# Substitutions in an antibody Fv against Immunity protein 8

The target is Immunity protein 8 from Actinomycetes, possibly a single domain of it.

Target sequence: MRAVLRSAHSADVDLATYVPADPADDGVWVRLIVGPAGGPGEESFDVLVCTPLWLRRVVRVQGPRLGRHHLIVDPLDLPAAVEFLRDRIENLTAPTWNELGERIAHLGSWEFEDYRP

Starting Fv, numbered sequentially along each chain: VH: DVQLQESGPSLVKPSQTLSLTCSVTGDSISSKDWSWIRKFPGNRLEYMGYVNYYGQTFYNPSLKSRISITRDTSKNQYYLDLNSVTTEDTATYYCANDKLAYWGQGTLVTVSA VL: DIVLTQSPATLSVTPGNSVSLSCRASQSISKFLHWYQQKSHESPRLLIKAASKLVSGIPSRFSGSGSGTDFTLSINSVETEDFGMYFCQQDYKRPYTFGGGTKLEIK

Predicted complex (target, then binder):
Amino acid sequence: MRAVLRSAHSADVDLATYVPADPADDGVWVRLIVGPAGGPGEESFDVLVCTPLWLRRVVRVQGPRLGRHHLIVDPLDLPAAVEFLRDRIENLTAPTWNELGERIAHLGSWEFEDYRP
Amino acid sequence: DVQLQESGPSLVKPSQTLSLTCSVTGDSISSKDWSWIRKFPGNRLEYMGYVNYYGQTFYNPSLKSRISITRDTSKNQYYLDLNSVTTEDTATYYCANDKLAYWGQGTLVTVSA
Amino acid sequence: DIVLTQSPATLSVTPGNSVSLSCRASQSISKFLHWYQQKSHESPRLLIKAASKLVSGIPSRFSGSGSGTDFTLSINSVETEDFGMYFCQQDYKRPYTFGGGTKLEIK
């Protein structure tokens, strides 16, 4: 079973028109909507697309950070980052959609993962 | 299990700063995003803003520079400061996680002279 | 800001009957619409995420549908514990916003 990237958006910026104030020092959350190729269904996954200078500044202020669900780029080019993520996602395979979703979750945070009381 | 508890004053005078604390148990605040929401008399809910696990903040523009959300990871707490309050800021204030799946019990804050 | 309009404002129902609650967005929000229940003196409780995904521990009589601008929460065979306020909420674009709510009350 293969995945397809159905769409991408950001809650903060328009991915198609966003121009960073400093393309070498920025970080933007991107939400990926991914579903099985040739079938219904979809899940969303969040990836922080950020630059080394942005990370350096954040780590200096806040201390150490785990790098899971980051895509590190330089300079920040959101359309190019989305195409990189599309290629990585659409080359994944797994026997079932649930297993494919678990592999995609290594790339981006599964936004609707539940917490139990 | 994750539990959130708001604490702070129930009465604040106009022009002062409203300050609330959310204490989180059952999870580390450094691994997630944490929100403040308020409910006005008349059942209107307003998403005030959040702090993400990187320490970035996102505020509702309606609150502009009046709002500040901060955290103390060593105490597993995060905070709301709302400056220059008026009687229109009277509401029940809730803390919640990033997906709004876990909410505190809420605390009523009244702004009056 | 994205405005969420809920209708009706109040819905009276006899237990055992089924109801549908509407939420309409001022622009497309894809499937990023979530439903909450709030009973008197309680905090909001998440029922449905992403328009149609039932949250663990929520009774199967609750279901959600819709995409884009029009969304529906359905309650099949309403029970007495279901009465209270229902809110929709979007997290497609910041600032995140809530609907004005629908009060579900006993007829």
């Amino acid at each position: 079973m293969r995945a397809v990237l159905r769409s991408a958006h950001s809650a903060d910026v328009d991915l198609a028109t966003y121009v960073p104030a400093d393309p070498a020092d920025d970080g933007v959350w991107v939400r990926l909507i991914v579903g099985p190729a040739g079938g219904p269904g979809e899940e969303s996954f969040d990836v922080l697309v950020c630059t080394p200078l942005w990370l350096r500044r954040v780590v200096r202020v806040q201390g150490p950070r785990l790098g899971r669900h980051h895509l590190i780029v330089d300079p920040l080019d959101l359309p190019a980052a989305v195409e990189f993520l599309r290629d990585r996602i659409e080359n994944l395979t797994a026997p079932t959609w649930n297993e494919l979703g678990e592999r995609i979750a290594h790339l981006g945070s599964w936004e609707f993962e539940d917490y139990r009381p | 299990d994750v539990q959130l508890q708001e604490s702070g004053p129930s009465l604040v005078k106009p022009s002062q700063t409203l300050s609330l604390t959310c204490s989180v148990t059952g999870d580390s605040i450094s691994s997630k995003d944490w929100s403040w929401i308020r409910k006005f008399p008349g059942n209107r809910l307003e998403y005030m803003g959040y702090v993400n696990y990187y320490g970035q903040t996102f505020y509702n523009p309606s609150l502009k520079s009046r709002i500040s959300i901060t955290r103390d990871t060593s105490k597993n707490q995060y905070y709301l400061d709302l400056n220059s309050v008026t009687t229109e800021d009277t509401a029940t204030y809730y803390c919640a996680n990033d997906k709004l799946a876990y909410w505190g019990q809420g605390t009523l804050v009244t702004v009056s002279a | 800001d994205i405005v969420l309009t809920q209708s009706p404002a109040t819905l009276s129902v006899t237990p055992g009957n089924s109801v549908s609650l509407s939420c309409r967005a001022s622009q497309s929000i894809s499937k990023f619409l979530h439903w909450y229940q709030q009973k008197s003196h309680e905090s909001p409780r998440l029922l449905i995420k992403a328009a149609s995904k039932l949250v663990s521990g929520i009774p199967s009589r609750f279901s959600g549908s819709g995409s884009g601008t029009d969304f529906t929460l359905s309650i099949n065979s309403v029970e007495t514990e279901d009465f209270g306020m229902y809110f929709c909420q979007q997290d497609y674009k910041r600032p995140y916003t809530f609907g004005g709510g629908t009060k579900l009350e006993i007829k």

All structures and effects described here are computed predictions, unverified by measurement.

## Mutant 1: light R94->G

Light R94->G is expected to weaken binding greatly relative to the starting design, our first template. In CDR-L3, this arginine forms a salt bridge with target D12 and a backbone-to-backbone hydrogen bond with target A11, and rests against both residues. With glycine, the Fv finds no reliable placement on the target. Losing the charge pair and making the loop more flexible probably removes an anchor. The template keeps arginine.

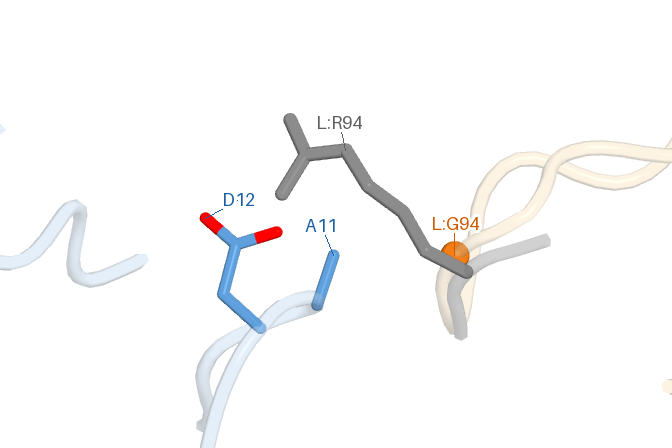
Light R94->G beside target A11 and D12, with the old side chain in gray, the new in orange and target residues in blue. The close-ups each come from a single predicted structure, whose polar contacts are dashed; the discussion ignores those that don't recur across predictions.

## Mutant 2: heavy D98->N and K99->Y

Predicted binding after heavy D98->N and K99->Y is reduced. In CDR-H3, position 98 makes no lasting target contact with either side chain. Heavy Y99 lies against target E111, as the lysine does, and adds a hydrogen bond to target D46. A positive charge may suit this acidic neighborhood better, but the two substitutions cannot be judged separately. Neither is kept.

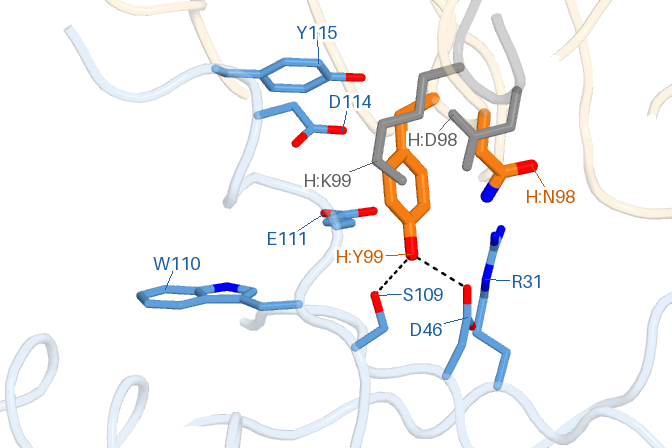
Heavy K99->Y and D98->N, with target residues including D46 and E111.

## Mutant 3: heavy Y53->Q, Y54->R and Y102->D

Due to heavy Y53->Q, Y54->R and Y102->D, the modelled interaction is undermined. Heavy Y54, in CDR-H2, sits among target W29, L48, R65 and H70 and hydrogen-bonds to the histidine. Arginine retains only target W29 and R65, and brings its positive charge close to the latter's. Heavy Q53 also loses a faint contact with target Q62, and heavy D102 loses the tyrosine's hold on target R116. Any of these could contribute, and the template stands.

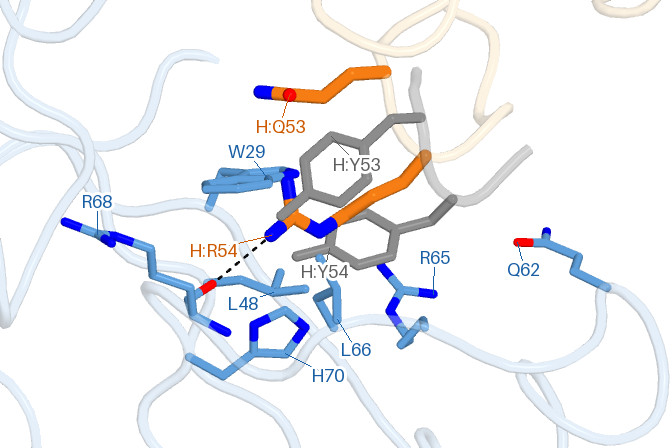
Heavy Y54->R and Y53->Q, with target residues including W29, Q62, R65 and H70.

## Mutant 4: heavy K32->G, Y53->D and Y54->E

Heavy K32->G, Y53->D and Y54->E are together expected to weaken binding. Heavy E54 hydrogen-bonds to the backbone of target L66, G67 and R68, but gives up target W29 and L48 and the hydrogen bond to target H70. New polar bonds may be poor compensation for a well-seated ring. Heavy D53 only grazes target R68, and heavy position 32 has no stable contact either way. The set is dropped.

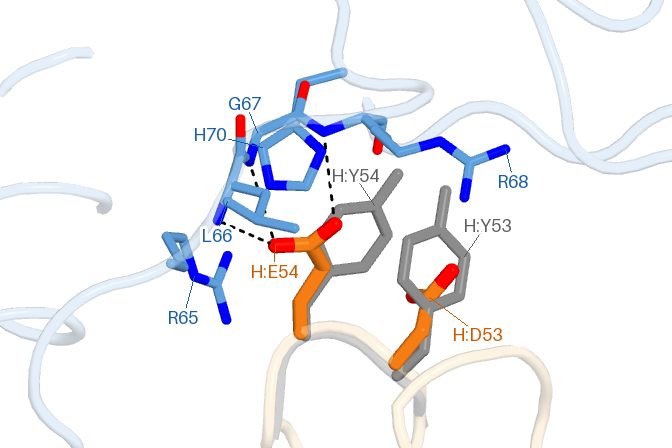
Heavy Y54->E and Y53->D near target R65, L66, G67, R68 and H70, with the old binder overlaid on the new pose.

## Mutant 5: heavy Y53->D

Predicted binding after heavy Y53->D alone is improved. Where the tyrosine merely brushes target Q62, aspartate forms a salt bridge and a backbone hydrogen bond with target R65. Trading an underused ring for a complementary charge probably explains the gain, which comes even though light R94 stops packing against target D12. It also suggests that the trouble in mutant 4 lies with the accompanying substitutions. This mutant becomes the template.

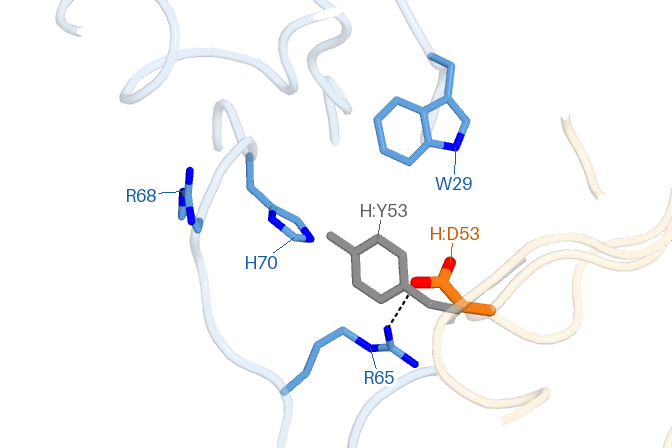
Heavy Y53->D with target W29, R65, R68 and H70.

## Mutant 6: light V55->E

Due to light V55->E, the computed interaction is undermined. Neither side chain at this CDR-L2 position touches the target consistently. Elsewhere, light D91 gains a salt bridge with target R31, while heavy R71 loses a hydrogen bond to target Q62. These opposing changes do not clearly explain the result. Valine stays in the template.

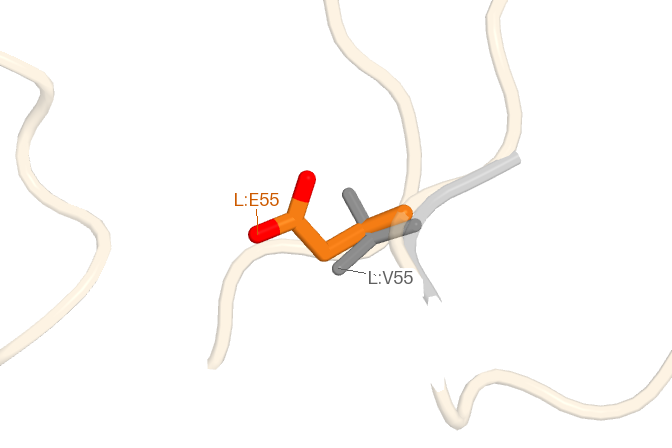
Light V55->E, with the old binder overlaid on the new pose and no target residue near enough to draw.

## Mutant 7: light K53->R

Light K53->R is expected to leave binding about as it is. Either residue in CDR-L2 forms salt bridges with target E43 and E111 and leans on target F112. Arginine adds a hydrogen bond to the backbone of target E42 without evident benefit, so the shared positive charge is probably what counts. The template retains lysine.

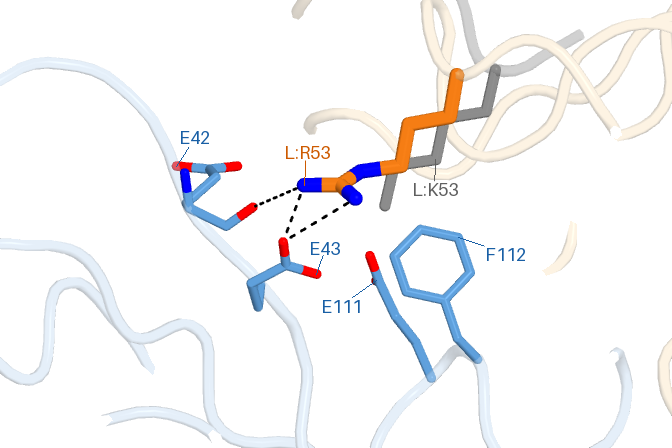
Light K53->R with target E42, E43, E111 and F112.

## Mutant 8: heavy Y54->A and Q56->F, light K49->F

Predicted binding after heavy Y54->A, heavy Q56->F and light K49->F is reduced. In this template, heavy Y54 fills a site lined by target W29, L48, W54, V58, R65 and H70, of which alanine reaches only V58. Heavy F56 meets target W54 and V58, and light F49, in the framework, meets target F112. Rings added elsewhere apparently cannot make up for the vacated site, although light K53 also loses its salt bridge to target E111. None of the three is kept.

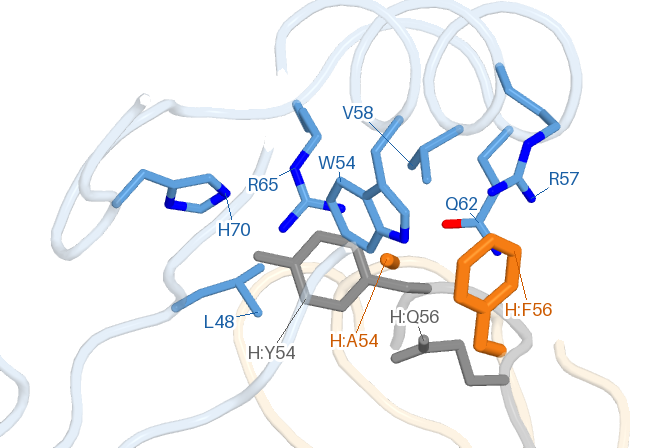
Heavy Y54->A and Q56->F, with target residues including L48, W54, V58 and H70.

## Mutant 9: heavy D53->N, light F32->K and Y96->R

Due to heavy D53->N, light F32->K and light Y96->R, the predicted interaction is severely undermined. Neutral heavy N53 keeps the backbone hydrogen bond to target R65 but cannot form the salt bridge. In CDR-L1, light F32 covers target H9, R31, I33 and S44. Lysine bonds with target S44 and E111, but leaves target H9 and I33 and sets a like charge beside target R31. Light R96 finds no steady partner. The lost charge pair and lost ring are both plausible causes, and the template is unchanged.

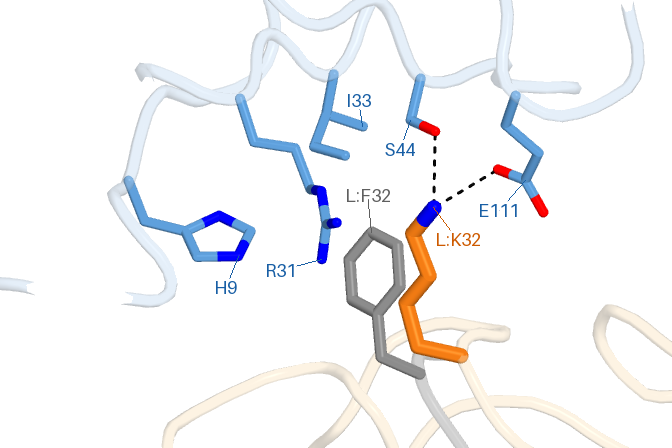
Light F32->K with target H9, R31, I33, S44 and E111.

## Mutant 10: heavy Y54->W, light D91->N

Heavy Y54->W with light D91->N is expected to weaken binding. Tryptophan reaches target L55 but loses target W29 and the hydrogen bond to target H70. Heavy D53 and R71 lose hydrogen bonds too, as though the larger ring unsettles its surroundings. Light N91 keeps the backbone hydrogen bond to target R31 but no longer offers it an opposite charge. Either substitution could be responsible, and both are discarded.

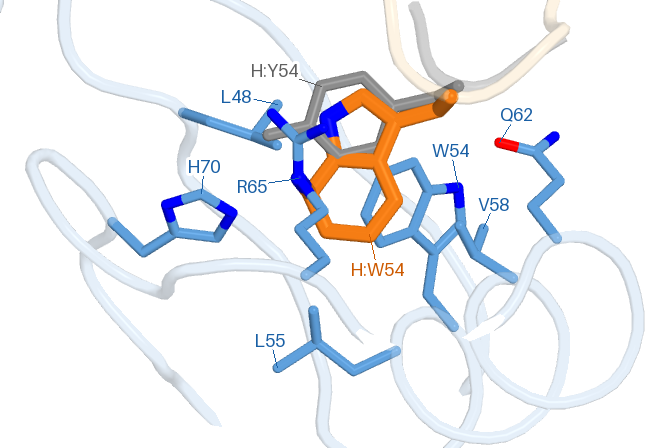
Heavy Y54->W, with target residues including L48, W54, L55 and H70.

## Mutant 11: heavy D33->G and G55->L

Predicted binding after heavy D33->G and G55->L is improved. Leucine gives CDR-H2 a side chain to lay against Q62 on a target helix, which glycine scarcely reaches. Heavy position 33, in CDR-H1, makes no regular contact before or after. Light L46 gains contact with target Y115, while heavy Y54 loses its backbone hydrogen bond to target Q62. The added packing is a plausible explanation, but an indirect effect of heavy G33 cannot be excluded. Both substitutions join the template.

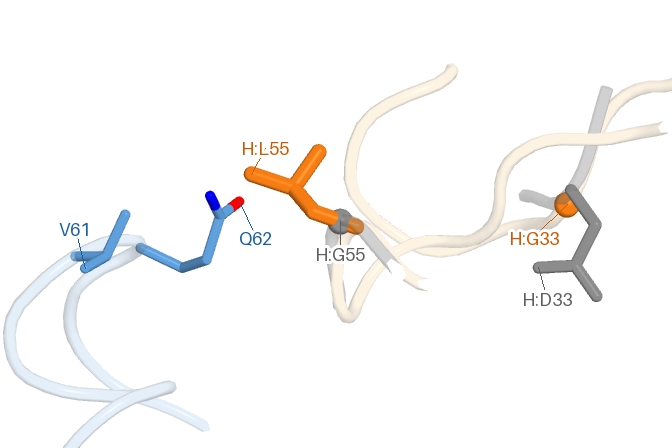
Heavy G55->L and D33->G with target V61 and Q62.

## Mutant 12: heavy Y54->F

Due to heavy Y54->F, the modelled interaction is severely undermined. Only a hydroxyl is removed, yet the hydrogen bond to target H70 disappears along with packing against target L48 and W54. The ring still touches target W29, V58, R65 and H70. This single substitution suggests that the hydroxyl both bonds to the target and helps seat the ring. Every earlier replacement here lacks that bond as well. Tyrosine stays.

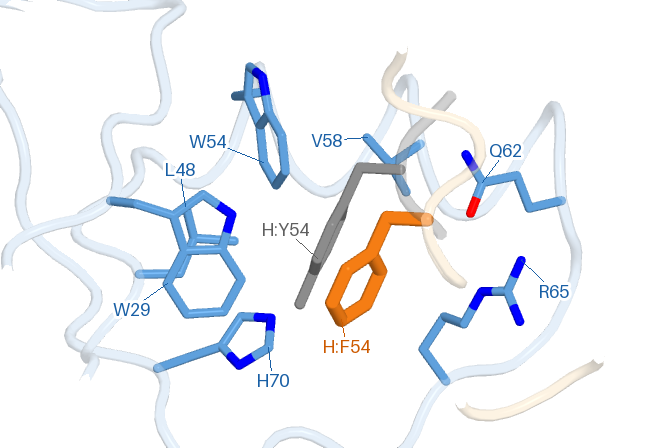
Heavy Y54->F, with target residues including W29, L48, W54 and H70.

## Mutant 13: heavy Y54->Q and Q56->V

Heavy Y54->Q with Q56->V is expected to weaken binding greatly. Although polar, heavy Q54 does not reproduce the hydrogen bond to target H70, and it misses target W54 and V58. Heavy V56 still touches target W54 but loses the hydrogen bond to target W29. The Fv shifts, and the salt bridges from heavy D53 to target R65 and from light K53 to target E43 break. CDR-H2 may therefore help position both chains. The template stands.

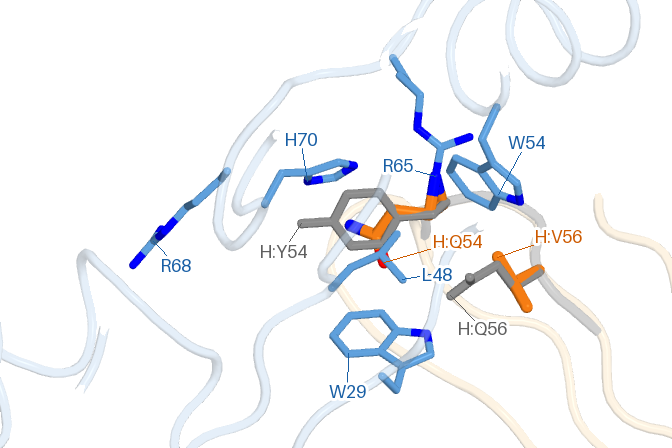
Heavy Y54->Q and Q56->V near target residues including W29, W54, R65 and H70, with the old binder overlaid on the new pose.

## Mutant 14: heavy N52->D and A101->N, light K31->P

Predicted binding after heavy N52->D, heavy A101->N and light K31->P is reduced. Heavy position 52 still skims target W29, and heavy position 101 still rests on target Y115. Light P31 exchanges a marginal contact with target E42 for packing against target I33. Proline may constrain CDR-L1, or the lysine's charge may be missed, but these small contact changes leave the cause unclear. None is carried forward.

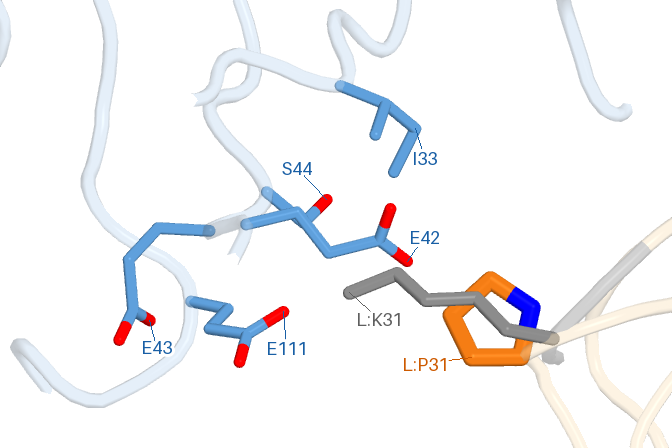
Light K31->P, with target residues including I33, E42 and E43.

## Mutant 15: light K53->R

With light K53->R on the current template, the computed interaction is essentially undisturbed. Arginine keeps the salt bridge to target E43 and the contact with target F112. It loses the bridge to target E111, whose backbone gains a hydrogen bond from heavy K99. As in mutant 7, either positive residue seems to serve, and lysine remains.

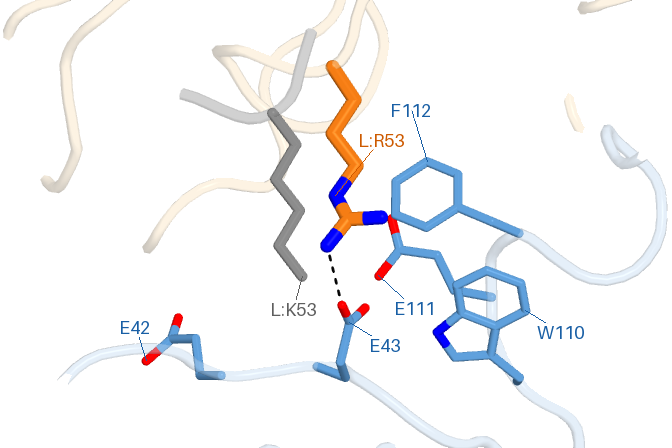
Light K53->R with target E42, E43, W110, E111 and F112.

## Mutant 16: heavy I29->V and K32->G, light V55->E

Heavy I29->V, heavy K32->G and light V55->E are together expected to improve binding. None of the new residues holds a steady target contact, and heavy G32 gives up a glancing one with target D114. Elsewhere, packing appears between heavy D53 and target R65, heavy L55 and target V61, and light K53 and target E111, while light L46 and K49 leave target Y115.

The benefit is presumably indirect, perhaps through loop positioning, and no single substitution can be credited. Light V55->E is unfavorable by itself in mutant 6, so here it may depend on its context or simply be outweighed. All three enter the template.

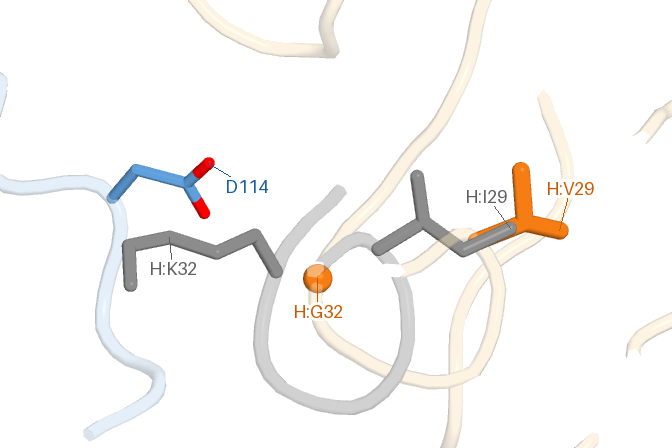
Heavy K32->G and I29->V with target D114.

## The final design

Mutant 16 is the best design overall and is predicted to bind far better than the start. It carries heavy I29->V, K32->G, D33->G, Y53->D and G55->L, plus light V55->E.

Final sequence: VH: DVQLQESGPSLVKPSQTLSLTCSVTGDSVSSGGWSWIRKFPGNRLEYMGYVNDYLQTFYNPSLKSRISITRDTSKNQYYLDLNSVTTEDTATYYCANDKLAYWGQGTLVTVSA VL: DIVLTQSPATLSVTPGNSVSLSCRASQSISKFLHWYQQKSHESPRLLIKAASKLESGIPSRFSGSGSGTDFTLSINSVETEDFGMYFCQQDYKRPYTFGGGTKLEIK

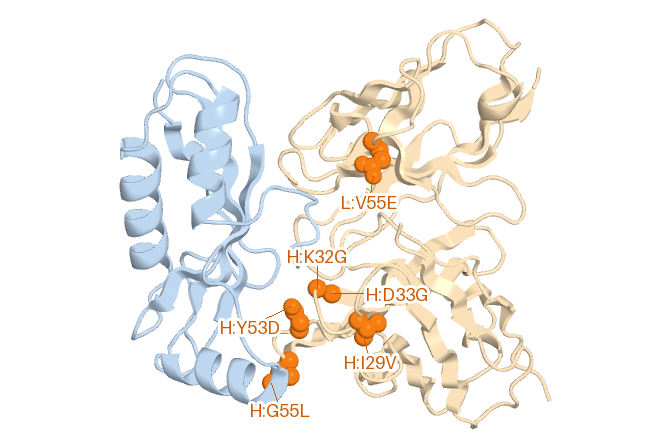
The whole final complex, with the target in pale blue, the binder in pale orange and side chains that differ from the start as orange spheres.

## What this target wants from a binder

The predictions favor an interface built around CDR-H2. Heavy position 54 needs tyrosine, with its ring among target W29, L48, W54 and V58 and a hydrogen bond to target H70. Beside it, heavy position 53 does best with aspartate facing target R65. Leucine at heavy 55 lies along the target helix, and glutamine at heavy 56 hydrogen-bonds to target G27 and W29, though neither is tested alone.

On the light chain, the predictions favor arginine at 94 opposite target D12, and accept lysine or arginine at 53 near target E43 and E111. Combined substitutions give less direct support for a ring at light 32 over target H9 and I33, an acid at light 91 facing target R31, and lysine at heavy 99 near target D46.

The predictions argue against replacing heavy Y54, even with another aromatic residue, and against glycine at light 94. They also suggest avoiding the loss of charge at heavy 53, and new positive charges beside target R31 or R65. Extra contacts do not reliably repay the loss of a well-matched one, and substitutions away from the interface need judging on each template.